A helical minibinder against a FeoA-like domain from Luteitalea

The surface covered by the binder combines a leucine-rich helix with neighbouring strands and loops that carry several charged side chains. It belongs to a ferrous iron transporter FeoA-like domain-containing protein from an unclassified Luteitalea.

Target sequence: MAKHAVSPAPSGVAQPAGSPIPLSSLRDGAIARFKATAELDPASCDLLRALGLTRECQLTLCKAGEPCIVQVRSTRIGLSQAVANGIMVVPESHEG

Starting binder, 86 residues: SLLREVYEALKEYYRNHGAEPDIIEDLLAYAFYFIMNNVPKVGLKEAKEARKEIRKIFEEVMEENPGESDEEVAEKFLEKVEEAAQ

Predicted starting complex, target first:
């Protein structure tokens, strides 16, 4: 039993295996970690960094929509759907 | 000016959302959203300066009004943004 427990069991089913998805695909209340920007112009990337969106920061999608409201630490950030589509995140889910 | 446009956008947002909890923080979030949407039109330099001014005003209002309701603080924030926008 213990020596054969290294196989990817059901506990890996809900695990986000490091495949980033667009921030715009998260549901209200979802928690994720910022990974990268994709297909955003450098000016938008610089503004996002200045707003606190940095590598590996945890974020929460507070409200989907236009703008979507995202919380990073204690700060709320409003993002257009176009920008949110270019923000790649890894959802954080944890089975009990 | 970009600040004038930001003021008008914030005023409309406040009209629609002013009674909601966390309105002062959501106004700041909305202002930055509006500015980011305007980067192609005004360029990054003007956008960064507008963001800096808005954040400065937000910090001043929060510091000057400890203990006030979110609604009272939000109204003072709007007043100061209007002043900066001329």
């Amino acid at each position: 039993m213990a020596k054969h427990a290294v196989s990817p069991a059901p506990s890996g089913v809900a695990q986000p295996a490091g495949s980033p998805i667009p921030l715009s695909s998260l549901r209200d209340g979802a928690i994720a970690r910022f990974k990268a920007t994709a297909e955003l112009d450098p000016a938008s990337c610089d503004l996002l960094r200045a707003l606190g969106l940095t590598r590996e920061c945890q974020l929460t999608l507070c409200k989907a929509g236009e703008p979507c409201i995202v919380q990073v630490r204690s700060t709320r950030i409003g993002l257009s759907q176009a920008v949110a589509n270019g923000i790649m995140v890894v959802p954080e889910s944890h089975e009990g | 000016s970009l600040l004038r446009e930001v003021y008008e956008a914030l005023k409309e947002y406040y009209r629609n959302h002013g009674a909601e909890p966390d309105i002062i923080e959501d106004l700041l979030a909305y202002a930055f959203y509006f500015i980011m949407n305007n980067v192609p039109k005004v360029g990054l330099k003007e956008a960064k300066e507008a963001r800096k001014e808005i954040r400065k005003i937000f910090e001043e209002v929060m510091e000057e009004n400890p203990g006030e309701s979110d609604e009272e603080v939000a109204e003072k924030f709007l007043e100061k943004v209007e002043e900066a926008a001329q």

The binder met this surface with its second and third helices and the loop before the second. Nothing was measured in the lab, so every structure and effect described here is a computed prediction. Each design was made from the current lead, initially the starting binder, and compared with it.

The first design was Y33K, in the binder's second helix, where Tyr33 hydrogen-bonded to the target's Glu66 and lay against Glu66, Pro67, Gly78, Leu79 and Ser80. The substitution was predicted to hurt binding severely, and no reliable complex emerged. Lysine might pair with a glutamate, but it probably could not replace a broad ring on this patch.

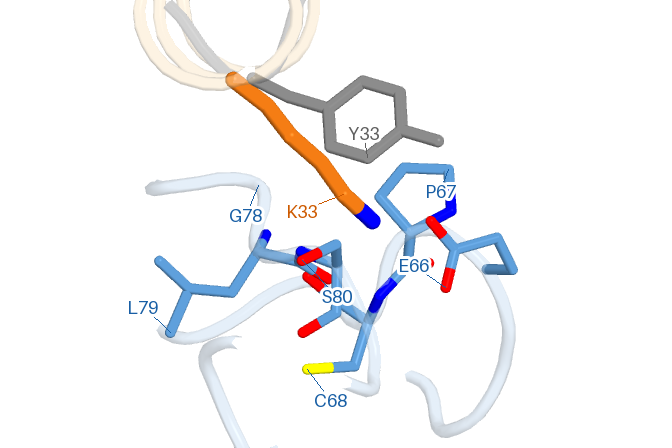
Y33K overlaid on the earlier pose near the target's Glu66, Pro67 and Gly78 to Ser80, with the old side chain gray, the new one orange and target residues blue. In every panel, a dashed line is a polar contact in that particular model; the description keeps to bonds found in a majority of the models.

D26L replaced an aspartate on the same helix that formed a salt bridge with the target's Arg76. The variant showed greatly reduced predicted binding and could not be placed with confidence. Leucine is close to aspartate in size but offers arginine no polar partner, which may explain the loss.

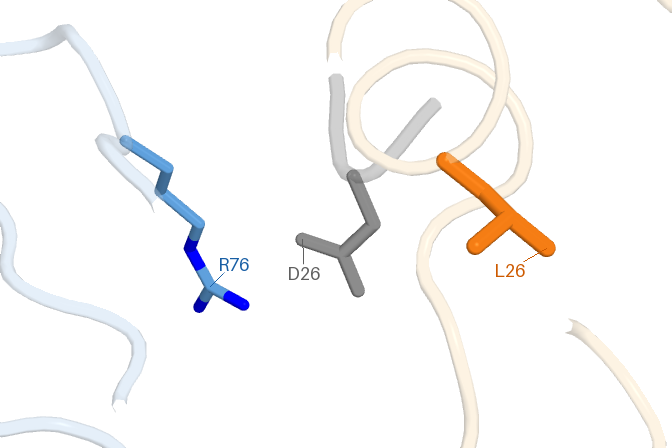
D26L overlaid on the earlier pose beside the target's Arg76.

D26S put a small polar residue in place of the same bridging aspartate. This too was modelled as a far weaker binder, with no dependable pose. Serine can form hydrogen bonds, but it may be too short to engage the target's Arg76.

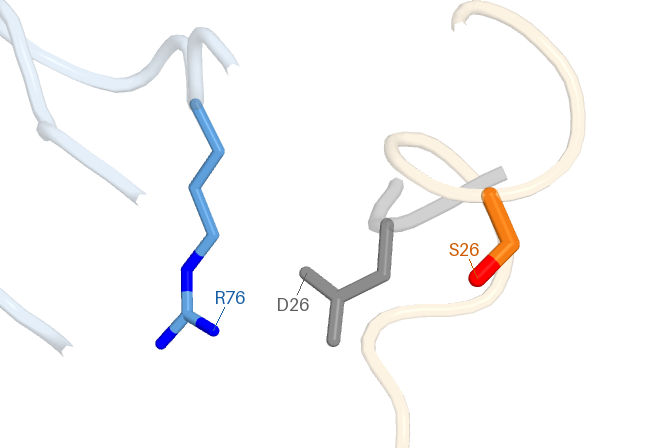
D26S overlaid on the earlier pose beside the target's Arg76.

A47P changed a third-helix alanine that only grazed the target's Leu47. It seemed to hurt predicted binding badly, leaving the pose uncertain. So light a contact hardly explains that; more likely proline, which lacks a backbone amide hydrogen, disturbed the helix.

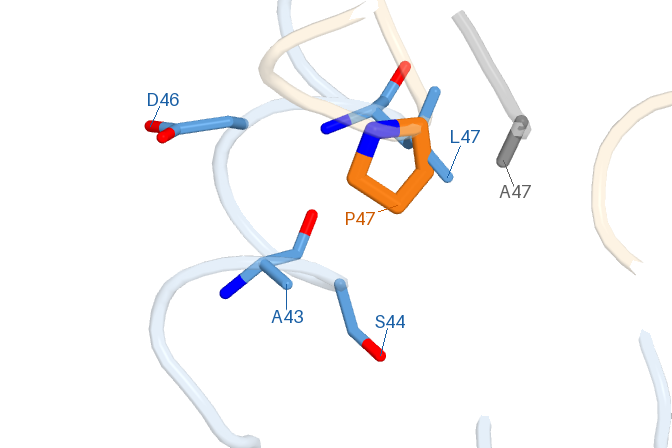
A47P overlaid on the earlier pose near the target's Ala43, Ser44, Asp46 and Leu47.

Y30F removed the hydroxyl from a second-helix tyrosine resting on the target's Pro67. This neither helped nor hurt predicted binding appreciably, and the starting binder remained the current lead. Phenylalanine kept the contact, suggesting that the ring was sufficient.

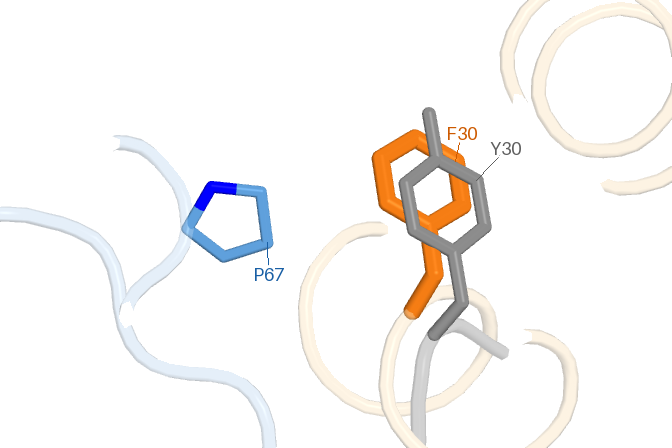
Y30F beside the target's Pro67.

F32Y added a hydroxyl to a second-helix phenylalanine lying against the target's Leu51. The variant showed greatly improved predicted binding and became the current lead. Tyr32 kept Leu51 and also reached the target's Thr75 and Ile77. Elsewhere, binder Asp26 gained a salt bridge to target Lys63, and binder Met36 met target Leu79. No hydrogen bond to the target appeared for the hydroxyl, so the benefit may have come from better seating of the whole helix.

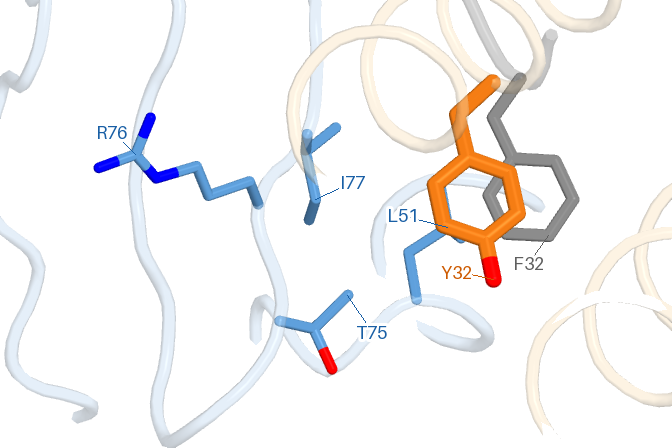
F32Y with the target's Leu51, Thr75, Arg76 and Ile77.

One turn along, M36L replaced a methionine touching the target's Leu47, Leu48, Leu79 and Val83. It was predicted to be a stronger binder and was carried forward. Leu36 traded the target's Leu79 and Val83 for Leu51, keeping the other contacts. Binder Val39 now met target Ala43, while binder Arg51 reached target Leu47 and hydrogen-bonded to the backbone of target Ala50. A shorter, branched side chain plausibly fitted more snugly against the leucine-rich helix.

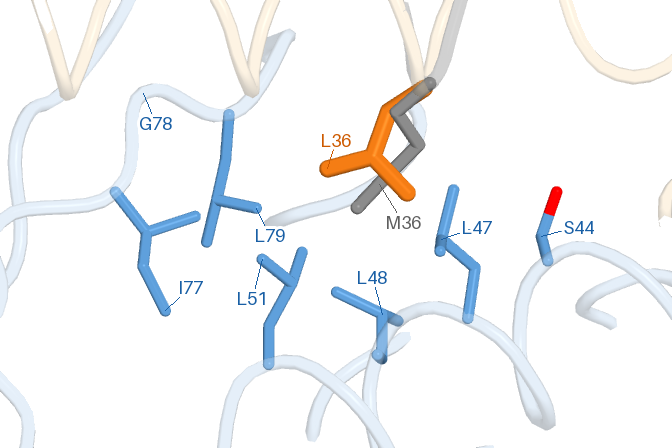
M36L among the target's Leu47, Leu48, Leu51 and Leu79.

A29D altered a second-helix alanine that sat against the target's Arg76 and Ile77 and made a backbone-to-backbone hydrogen bond with Gly78. It appeared very damaging to predicted binding, and no trustworthy pose was found. Despite the nearby arginine, there was probably no room to bury a carboxylate where the backbones came so close.

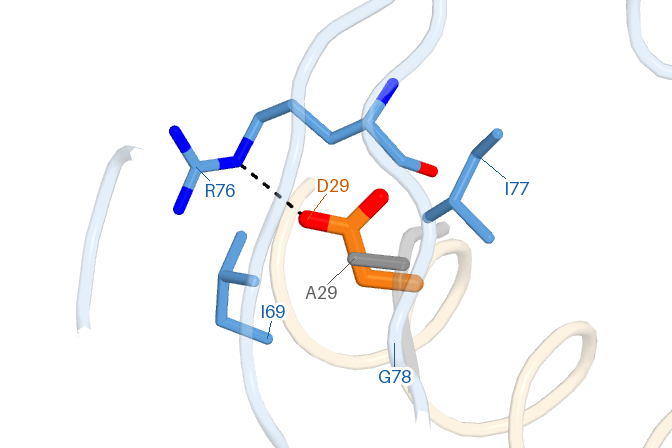
A29D overlaid near the target's Ile69, Arg76, Ile77 and Gly78.

V39L+K48L+A50V+R51S changed the second and third helices together. Binder Val39 had touched target Ala43, Lys48 had formed a salt bridge with target Asp46, and the binder's Ala50 had no consistent contact. Arg51 had lain against the target's Leu47 and Leu51 and bonded to its Ala50 backbone. The combination helped predicted binding and became the current lead.

The new Leu39 spread across the target's Ala43, Ser44 and Leu47. Binder Leu48 and Ser51 only brushed the target helix, Val50 made no lasting contact, and Leu36 lost target Leu51. Wider nonpolar coverage at position 39 may have outweighed the lost polar bonds, but no substitution can be credited individually.

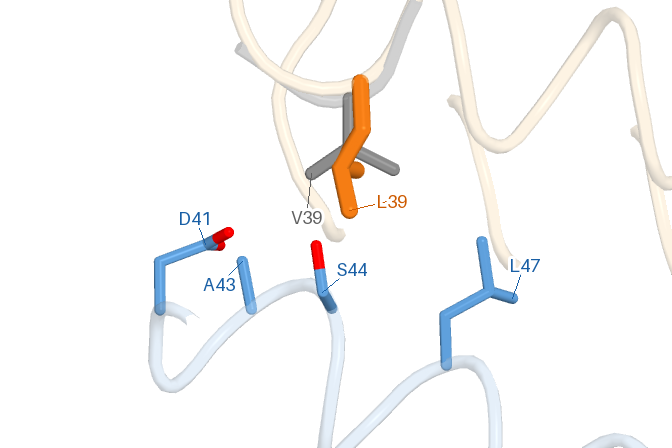
V39L with the target's Asp41, Ala43, Ser44 and Leu47.

In A19G+E25D+D26N+K80R, binder Glu25 had rested on the target's Arg76, and Asp26 had bridged to Lys63 and Arg76. Ala19, in a loop, and Lys80, in the fourth helix, had no steady target contact. Predicted binding was essentially unchanged, and the current lead stayed. Asp25 still touched Arg76, Asn26 hydrogen-bonded to it, and binder Tyr30 lost target Pro67. Set beside the leucine and serine results, this suggested that position 26 needed a polar group of suitable reach more than a charge, although the accompanying substitutions blurred the comparison.

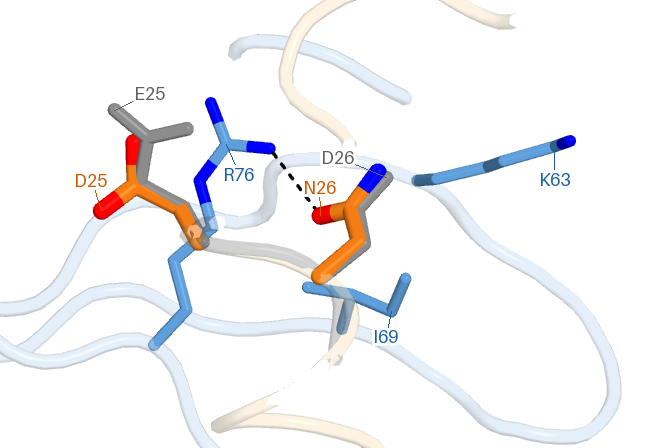
D26N and E25D near the target's Lys63, Ile69 and Arg76.

R55L replaced a third-helix arginine that hydrogen-bonded to the target's Thr75. It was computed to be a much weaker binder. Leu55 made no persistent contact, presumably because it had neither the length nor the donor groups to engage the threonine.

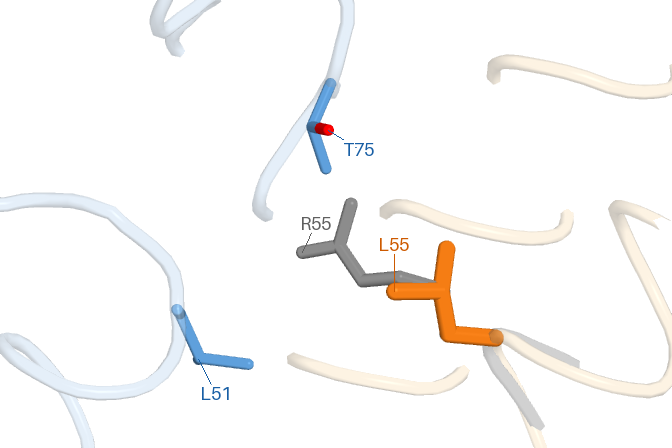
R55L near the target's Leu51 and Thr75.

Y33F removed the hydroxyl from the tyrosine that bonded to the target's Glu66 and covered Pro67 and Gly78 to Ser80. It seemed to hurt predicted binding. Phe33 lost Glu66 but kept the rest. The penalty was milder than lysine's had been in the starting binder, suggesting that ring and hydroxyl each contributed.

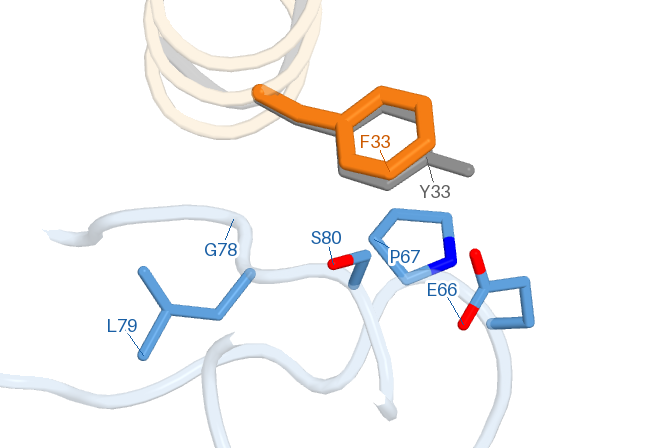
Y33F with the target's Glu66, Pro67, Gly78, Leu79 and Ser80.

A29E+Y32K+Y33T+S51D changed the binder's alanine against target Ile69 and Arg76 to Gly78, its tyrosine on Leu51 and Ile77, its tyrosine bonded to Glu66, and a serine skimming the target helix. Together they sharply lowered predicted binding, and no credible pose remained. Losing both rings while adding charges against largely nonpolar surface was a likely cause, though the blame could not be divided.

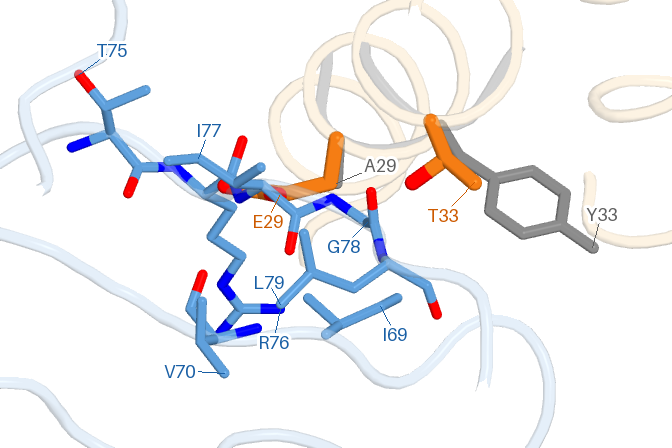
Y33T and A29E overlaid on the earlier pose near the target's Ile69 and Thr75 to Leu79.

E25L replaced the second-helix glutamate leaning on the target's Arg76. The variant showed about the same predicted binding and was not adopted. Leu25 kept the contact, so this position probably supplied packing rather than a useful charge.

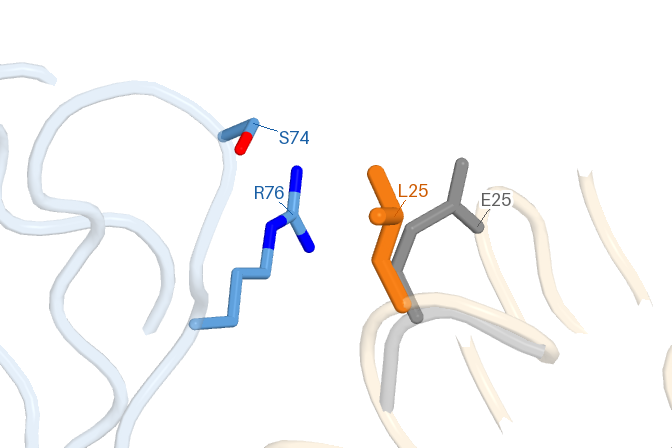
E25L near the target's Ser74 and Arg76.

L28F enlarged a second-helix leucine in faint contact with the target's Thr75 and Arg76. It was modelled as a far weaker binder. Phe28 settled against Thr75, but binder Glu25 lost Arg76. The ring may have nudged the helix out of position, although these contacts only partly explained so large a drop.

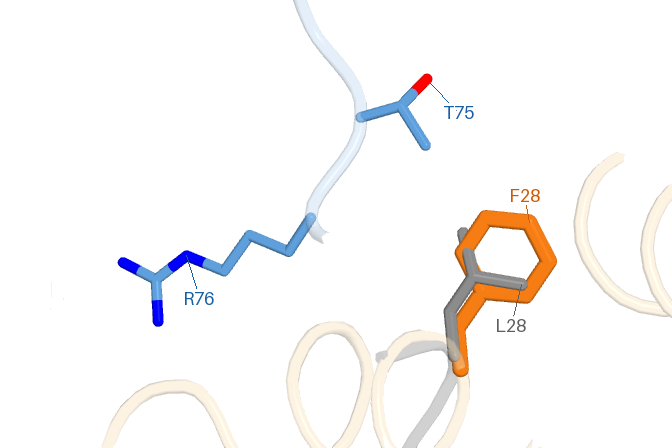
L28F beside the target's Thr75 and Arg76.

D26E+Y30L+Y33F+S51I changed the binder's aspartate bridging target Lys63 and Arg76, its tyrosines on Pro67 and Glu66, and the serine grazing Leu47 and Leu51. The set appeared to hurt predicted binding greatly. Glu26 bridged only to Arg76, Leu30 lost Pro67, Phe33 lost Glu66, and binder Asp22 no longer packed against Arg76. Ile51 and binder Ala47 gained packing on the target helix, and Arg55 bonded to the backbone of target Ala50, but this apparently did not compensate. Only Y33F had been tested alone, and its smaller penalty suggested that the others added to the loss.

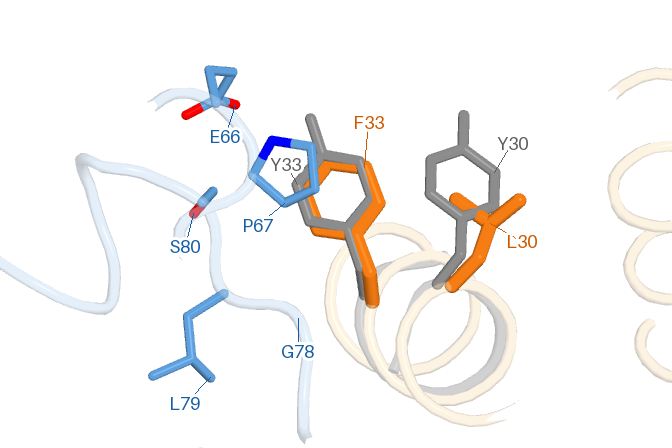
Y33F and Y30L near the target's Glu66, Pro67 and Gly78 to Ser80.

The best design overall was therefore F32Y+M36L+V39L+K48L+A50V+R51S, with a confidently modelled interface and much better predicted binding than the starting binder.

Final sequence: SLLREVYEALKEYYRNHGAEPDIIEDLLAYAYYFILNNLPKVGLKEALEVSKEIRKIFEEVMEENPGESDEEVAEKFLEKVEEAAQ

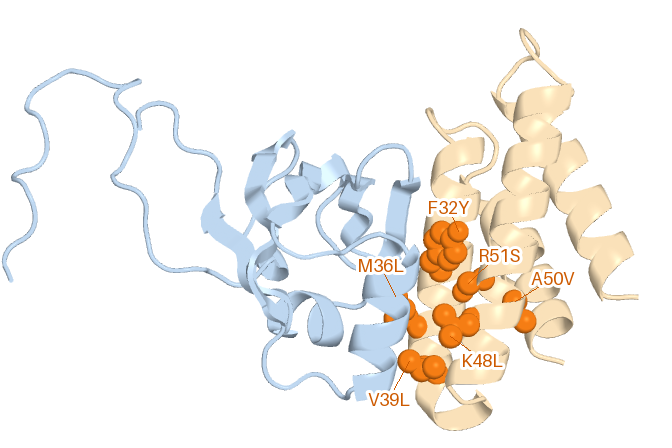
The final complex, with the target pale blue, the binder pale orange and side chains that differ from the start shown as orange spheres.

For this target, the predictions favor a binder whose second helix carries most of the interface. They favor tyrosine at binder position 33, with its ring over the target's Pro67 and Gly78 to Ser80 and its hydroxyl on Glu66, and tyrosine at 32 against target Leu51 and Ile77. Position 29 appears to need a small residue such as alanine, allowing the backbone bond to target Gly78. The target's leucine-rich helix suits leucine at binder position 36 and possibly at 39.

Around these, the favored polar contacts are aspartate, or perhaps asparagine, at binder position 26 facing target Arg76, and arginine at 55 reaching target Thr75. Binder position 25 tolerated leucine, and 30 tolerated phenylalanine. The predictions argue against charge at binder position 29, leucine or serine at 26, leucine at 55, a bulky ring at 28, proline within the third helix, and giving up either the ring or the hydroxyl of Tyr33.